Reshaping a nanobody against a bacterial DUF4258 protein

The target is a bacterial protein containing a DUF4258 domain, and the binder is a nanobody.

Target sequence: MRRWIVQDRHGNEIYLTEERWQHIQRRHDELEGRLDDLLDTLRHGLRTQEALEPQKYRYRRAYKDLQYGFNHIVVVVIFRYDETGAPNNFAITAWGAYIHSKE

Starting nanobody: EVQLQASGGGLVQAGGSLRLSCAASGRTSRIQLMAWFRQAPGKEREFVTAIPWIGDSTSYTDSVKGRFTISRDNAKNTVYLEMNSLKPEDTAVYYCATVLDPYDDGGYYEPKGFYWGQGTQVTVSS

Predicted complex (target, then binder):
Amino acid sequence: MRRWIVQDRHGNEIYLTEERWQHIQRRHDELEGRLDDLLDTLRHGLRTQEALEPQKYRYRRAYKDLQYGFNHIVVVVIFRYDETGAPNNFAITAWGAYIHSKE
Amino acid sequence: EVQLQASGGGLVQAGGSLRLSCAASGRTSRIQLMAWFRQAPGKEREFVTAIPWIGDSTSYTDSVKGRFTISRDNAKNTVYLEMNSLKPEDTAVYYCATVLDPYDDGGYYEPKGFYWGQGTQVTVSS
Repeated sequence: MRRWIVQDRHGNEIYLTEERWQHIQRRHDELEGRLDDLLDTLRHGLRTQEALEPQKYRYRRAYKDLQYGFNHIVVVVIFRYDETGAPNNFAITAWGAYIHSKE
Repeated sequence: EVQLQASGGGLVQAGGSLRLSCAASGRTSRIQLMAWFRQAPGKEREFVTAIPWIGDSTSYTDSVKGRFTISRDNAKNTVYLEMNSLKPEDTAVYYCATVLDPYDDGGYYEPKGFYWGQGTQVTVSS
């Protein structure tokens, strides 16, 4: 099965499977045709840890011309280890978001 | 859950005006953005306009720019769509929709996409 592998700003290897990409497009049609921007968000986006799920991180990055007035892409990654103890970090979903810049 | 009630549709002559309302109830503290979509017979549902719940960055599809205005009243959890210079091609069922902040969803990481209200019919006769 096809997958895409990128490295984030912290040196972590993250992959996206074709199955997850199809899920993202089906659930979040604002990201259709924006695979390169999704991958760019993982490479260069701001990473923050989820408050209630510490193995999950959100990557976010601003983009122009997203549908519906969205101005960011958010990608959620789970940081885990496989049975051998090697890193197993993967993108589980992504969506377009409106983030107000007042802060 | 958030529930959306759209109203204000009707029959109007070309060149006329209508004002649609969408009232939100339930867990409205999570509202990030409110939107209007429309669906003409035999066509896919299409985006019309959106307004963020905080801030001023409204968005419109090109075919309605200058004719439609979205506004909000946060105290009433309501958005409005003022439709002017209506054309027969504006005939559709208009749907109110919202995007909720998934962070407030009890730790669930994936948003459900748009939450949809019931539609209101707008018919523009020539």

The site spans helix residues H23, R27 and E30, a strand surface including K56, R58, T93 and W95, and loop residues such as H28, Y68, F70, Y98 and H100. Nanobody numbering is sequential along the chain, and its three binding loops are called CDRs. All structures and binding outcomes here are computed, not measured. Each trial alters the working design, the best version so far, and is compared with it.

1. Q: In CDR2, G55 grazes target Y98 and H100. In CDR3, E110 hydrogen-bonds to target H23, H28 and T93 and forms a salt bridge with R27. Can I order G55S with E110Q and expect to keep binding? A: No, predicted binding drops, and the variant has no reliable placement on the target. Losing the charge beside R27 may hurt, but so may losing glycine's flexibility.

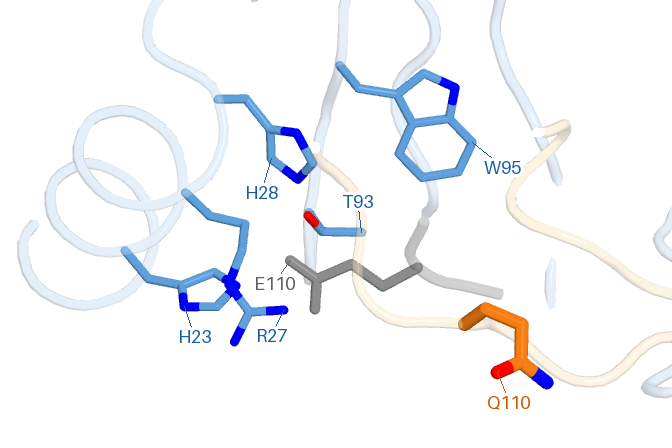
E110Q near target H23, R27, H28 and T93, laid onto the earlier pose, with the old side chain gray, the new one orange and target residues blue. These views use one predicted model apiece and draw its polar contacts as dashes; the text follows the consensus of the predictions, so the two can differ.

2. Q: S57 in CDR2 rests against target Y98. Does S57Q do anything to predicted binding? A: Yes, it strengthens it. Glutamine keeps the contact, while binder Q32 gains packing and a hydrogen bond with target Y98, and binder Y103 meets target R58. The longer side chain may help seat the neighboring loops. S57Q joins the working design.

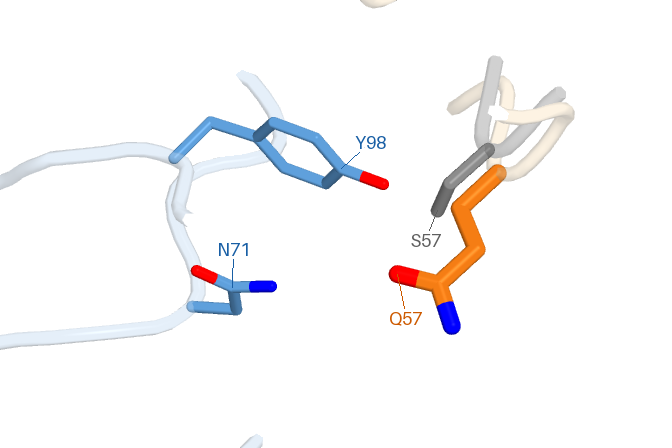
S57Q with target N71 and Y98.

3. Q: In CDR3, Y103 hydrogen-bonds to target E50 and lies against E50, R58 and W95, while Y108 touches target V76 and W95. Would Y103W with Y108D make a stronger or weaker candidate? A: Stronger, the prediction suggests. W103 only brushes R58 and D108 has no lasting contact, but binder Q32 reaches target A97 and binder Y109 reaches target K56. The loops may settle better, though neither change can be credited alone. Both carry forward.

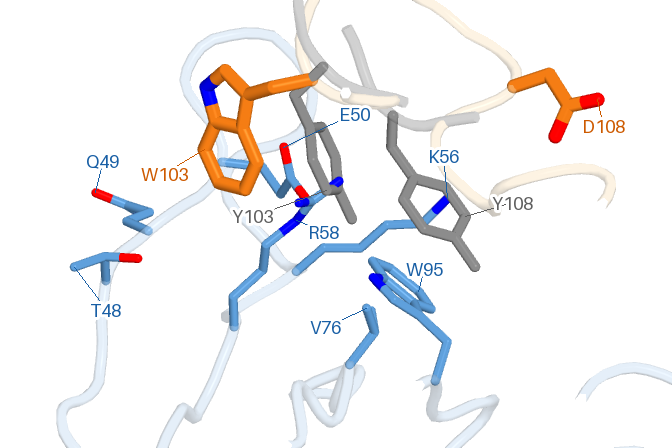
Y103W and Y108D with target E50, K56, R58, V76 and W95.

4. Q: P52 in CDR2 sits against target Y98, and F114 in CDR3 against target Y68 and F70. Could you tell me whether P52K with F114L loses or gains predicted affinity? A: It loses a great deal, and no convincing complex emerges. Both changes remove a ring from an aromatic surface, so either could be responsible.

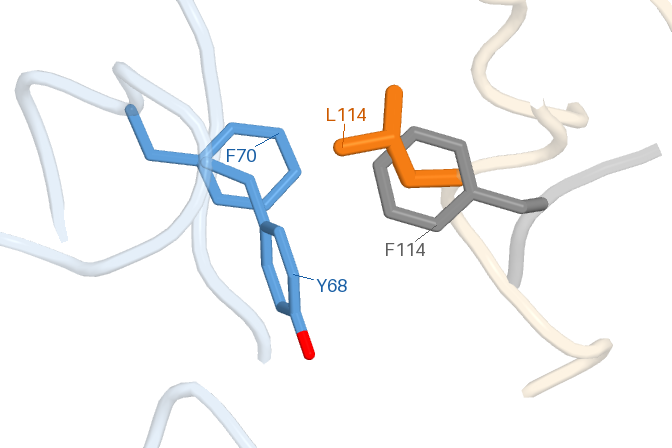
F114L with target Y68 and F70.

5. Q: G106 in CDR3 has no stable contact with the target. What's the predicted binding outcome of G106R? A: A reduction. Arginine just skims target L52, while binder Q32 loses target A97 and binder Q57 loses target Y98. A bulky replacement for glycine may shift how the whole nanobody sits.

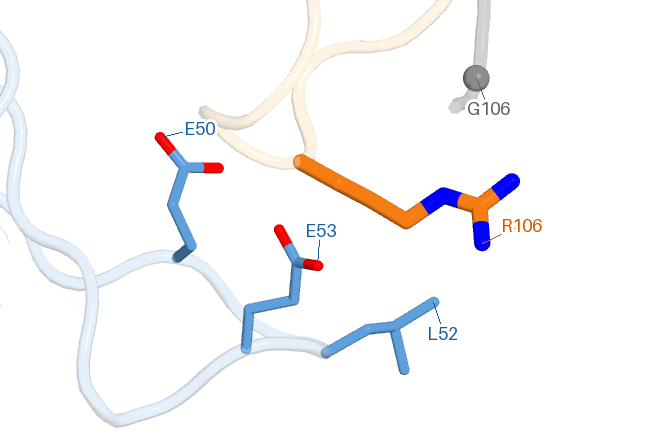
R106 from G106R near target E50, L52 and E53, with the old binder laid onto the new pose.

6. Q: W103 makes only glancing contact with target R58. Can I order W103T without worrying about binding? A: No, predicted binding falls sharply. Threonine finds no lasting partner, and binder Q32 loses both target A97 and its hydrogen bond to target Y98. A large ring here may support the loop's shape despite touching little of the target.

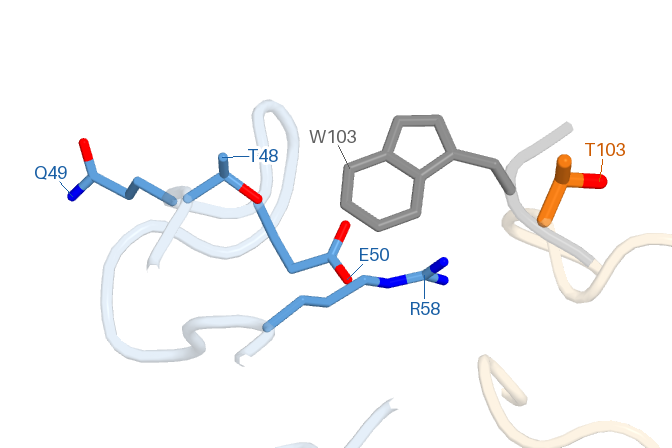
W103T with target T48, Q49, E50 and R58.

7. Q: Q32 in CDR1 touches target A97 and Y98 and hydrogen-bonds to the Y98 backbone. P111 in CDR3 leans on target W95. Does Q32H with P111W do anything to predicted binding? A: Yes, it weakens it greatly, leaving no dependable pose. Histidine may miss the hydrogen bond, or tryptophan may fit poorly beside W95.

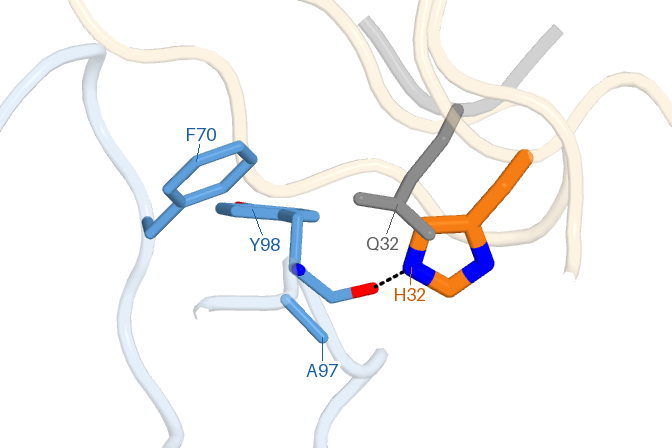
Q32H with target F70, A97 and Y98.

8. Q: Q32 holds those same contacts, and Y109 in CDR3 hydrogen-bonds to target K56 and lies against K56 and V76. Would Q32N with Y109N be a stronger or weaker candidate? A: Stronger, as modelled. N32 keeps the bond to Y98, and N109 lightly touches target E50, R58 and W95. Binder L33 loses target F70, but the backbone of binder I54 gains a hydrogen bond to target Y98. The smaller pair may allow a closer approach there. Both enter the working design.

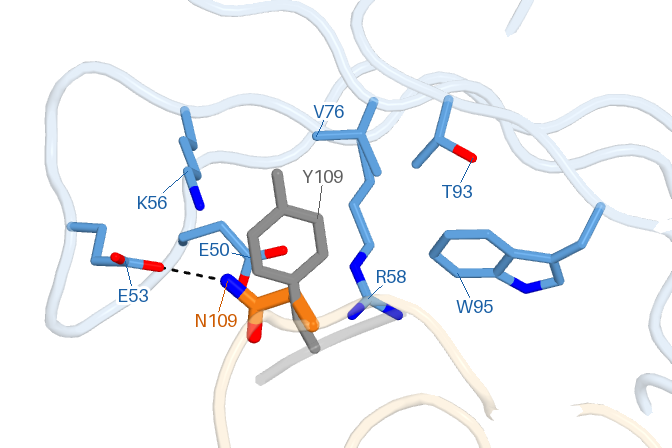
Y109N with target E50, K56, R58, V76 and W95.

9. Q: L33 in CDR1 now rests on target Y98. Does L33F lose or gain predicted affinity? A: It loses heavily. Phenylalanine contacts target Y68 and F70 instead, and the backbone of binder P111 gains a hydrogen bond to target R27. These contacts don't explain the drop, though the ring may be too bulky.

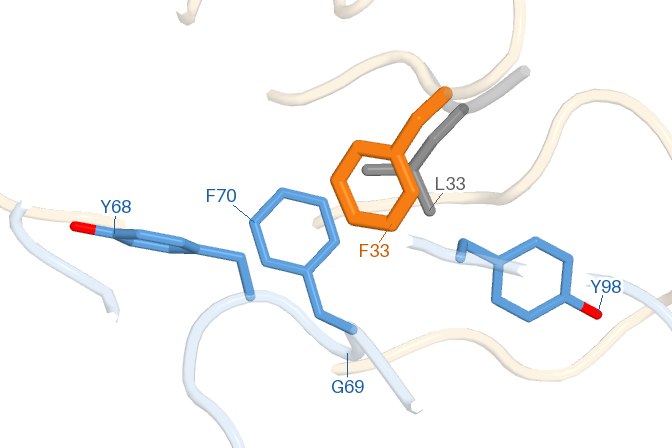
L33F with target Y68, G69, F70 and Y98.

10. Q: E110 bonds to target H23, H28 and T93, pairs with R27 and also touches W95. What's the predicted binding outcome of E110N? A: A reduction. Asparagine keeps only packing and a backbone hydrogen bond with R27. The salt bridge and three hydrogen bonds vanish, suggesting that a neutral amide cannot replace a carboxylate among these donors.

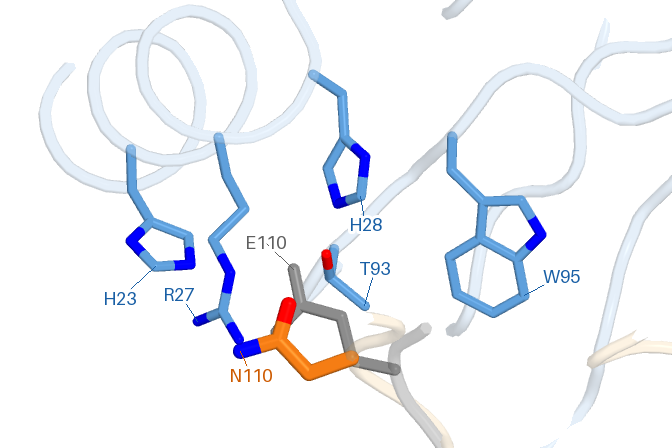
E110N with target H23, R27, H28, T93 and W95.

11. Q: N32 hydrogen-bonds to the target's Y98 backbone. I54 in CDR2 bonds to Y98 through its own backbone and lies against target H100. Can I safely order N32T with I54R? A: No, binding is expected to drop. R54 preserves both contacts and binder L33 regains target F70, but T32 hardly reaches Y98. The missing hydrogen bond is a plausible cause, though arginine could contribute.

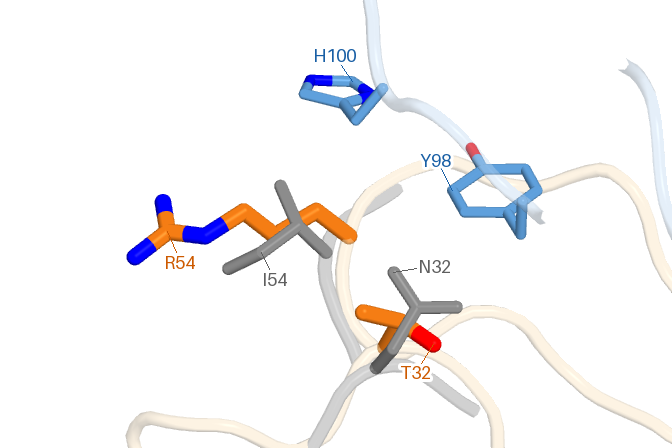
I54R and N32T with target Y98 and H100.

12. Q: N32 bonds to target Y98, while N109 brushes target E50, R58 and W95. Does N32Q with N109V do anything to predicted binding? A: Yes, it weakens it. Q32 keeps its bond and binder L33 reaches target F70, but V109 has no persistent contact and binder I54 loses its bond to Y98. Valine may suit these charged surroundings poorly, or the longer glutamine may shift the fit.

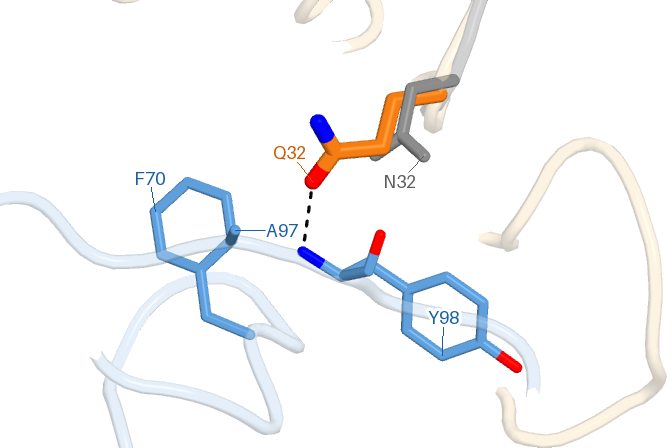
N32Q with target F70, A97 and Y98.

13. Q: W103 now rests on target R58, and E110 engages target H23, R27, H28, T93 and W95. Would W103Y with E110D be a stronger or weaker candidate? A: Neither; the two designs look equivalent in the prediction. Y103 makes a backbone hydrogen bond with R58, and D110 retains the salt bridge and all three hydrogen bonds. Keeping a ring and an acid seems sufficient. The working design stays as it is.

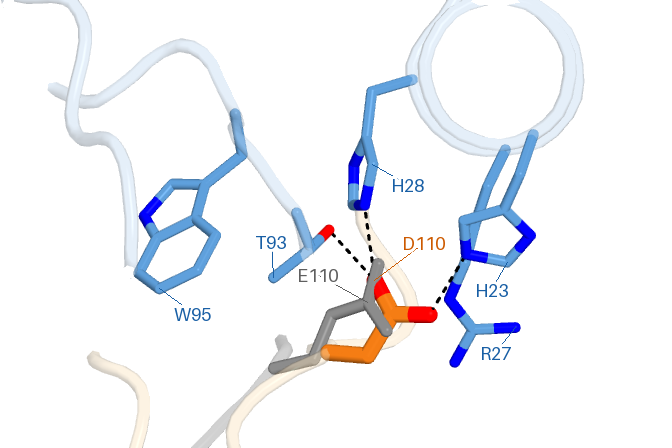
E110D with target H23, R27, H28, T93 and W95.

14. Q: N109 skims target E50, R58 and W95, and F114 lies against target Y68 and F70. Could you tell me whether N109R with F114L loses or gains predicted affinity? A: It loses a lot, with no trustworthy pose. F114L also features in trial 4, which casts suspicion on it, but arginine might be repelled by target K56 and R58.

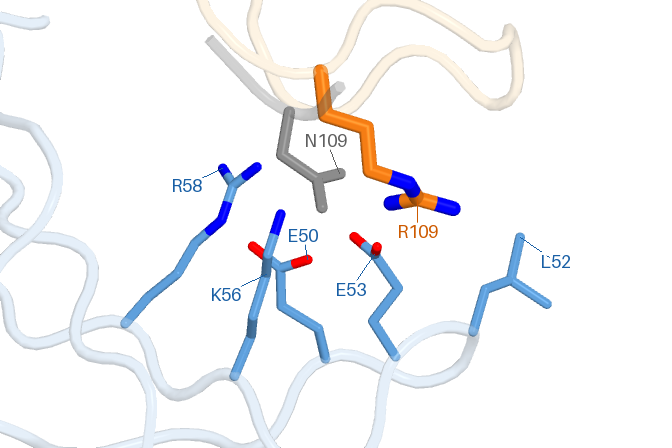
N109R with target E50, L52, E53, K56 and R58.

15. Q: L33 touches target Y98, and P111 touches target W95. What's the predicted binding outcome of L33V with P111I? A: A large reduction. V33 still meets Y98, but I111 loses steady contact, and neighboring binder E110 loses its hydrogen bonds to target H28 and T93. Branched isoleucine may displace this stretch of CDR3, although valine's share is unknown.

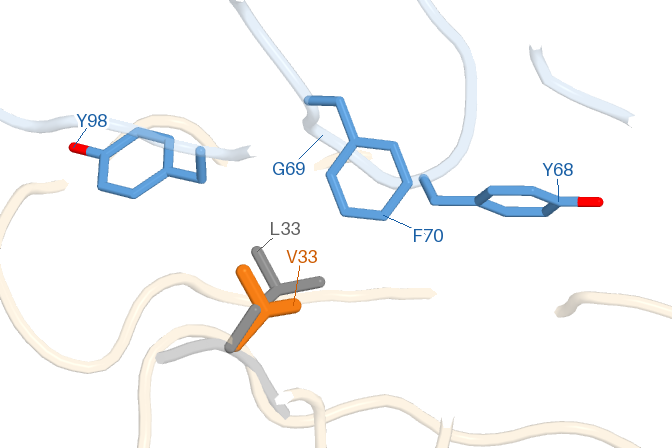
L33V with target Y68, G69, F70 and Y98.

16. Q: N32 bonds to the target's Y98 backbone, and S59 beside CDR2's other contacts grazes target Y68 and G69. Can I order N32R with S59Y and expect binding to hold? A: No, predicted binding falls steeply, and the placement becomes uncertain. Both replacements are much larger, so either could crowd the interface.

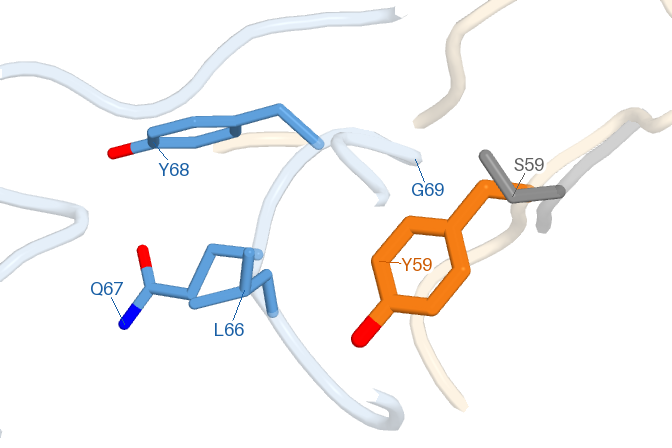
S59Y with target L66, Q67, Y68 and G69.

17. Q: P111 sits against target W95. Does P111R do anything to predicted binding? A: Yes, it strengthens it. Arginine lies along target H28 and W95, forms a salt bridge with E30 and hydrogen-bonds to the G96 backbone. Its long stem and charged tip offer a combination that proline, isoleucine and tryptophan lack. That seems to outweigh lost contacts between binder I54, W103 and F114 and target Y98, R58 and F70, respectively. The change is kept.

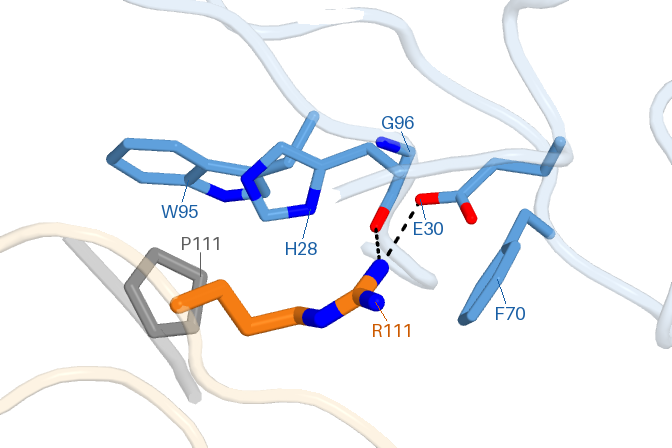
P111R with target H28, E30, F70, W95 and G96.

The best design overall comes from trial 17 and carries Q32N, S57Q, Y103W, Y108D, Y109N and P111R. It is predicted to bind far better than the starting nanobody, with moderate confidence in the modelled interface.

Final nanobody: EVQLQASGGGLVQAGGSLRLSCAASGRTSRINLMAWFRQAPGKEREFVTAIPWIGDQTSYTDSVKGRFTISRDNAKNTVYLEMNSLKPEDTAVYYCATVLDPWDDGGDNERKGFYWGQGTQVTVSS

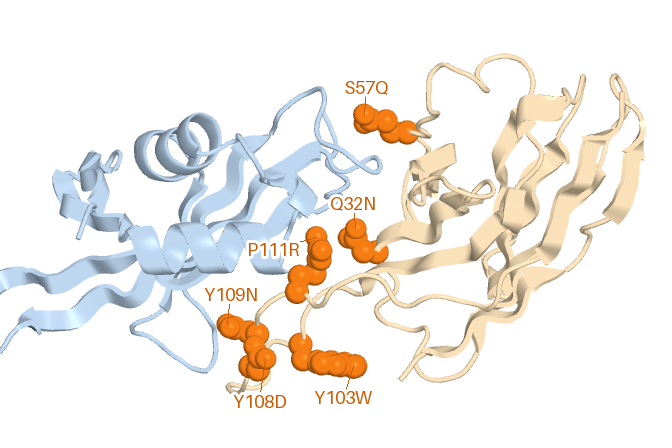
The final complex, with the target pale blue, the binder pale orange and side chains that differ from the start as orange spheres.

So what does this target want? The predictions favor an acid at binder position 110, facing target H23, H28 and T93, although its salt bridge to R27 is absent from the final model. Next door, they favor arginine at 111, reaching target E30 and G96 across W95. Around target Y98, they favor glutamine at 57 and an amide at 32 that can bond to the backbone, with binder P52 alongside and I54 against target H100.

The target's other aromatic residues meet nonpolar partners: binder F37, F47 and F114 cover Y68, L33 and V99 cover F70, and P102 covers W95. The predictions also favor an aromatic ring at 103, even with little direct contact.

They argue against a neutral amide at 110, threonine at 103, phenylalanine at 33 and arginine at 106. F114L and larger residues at 32 also call for caution, though these appear only alongside other changes.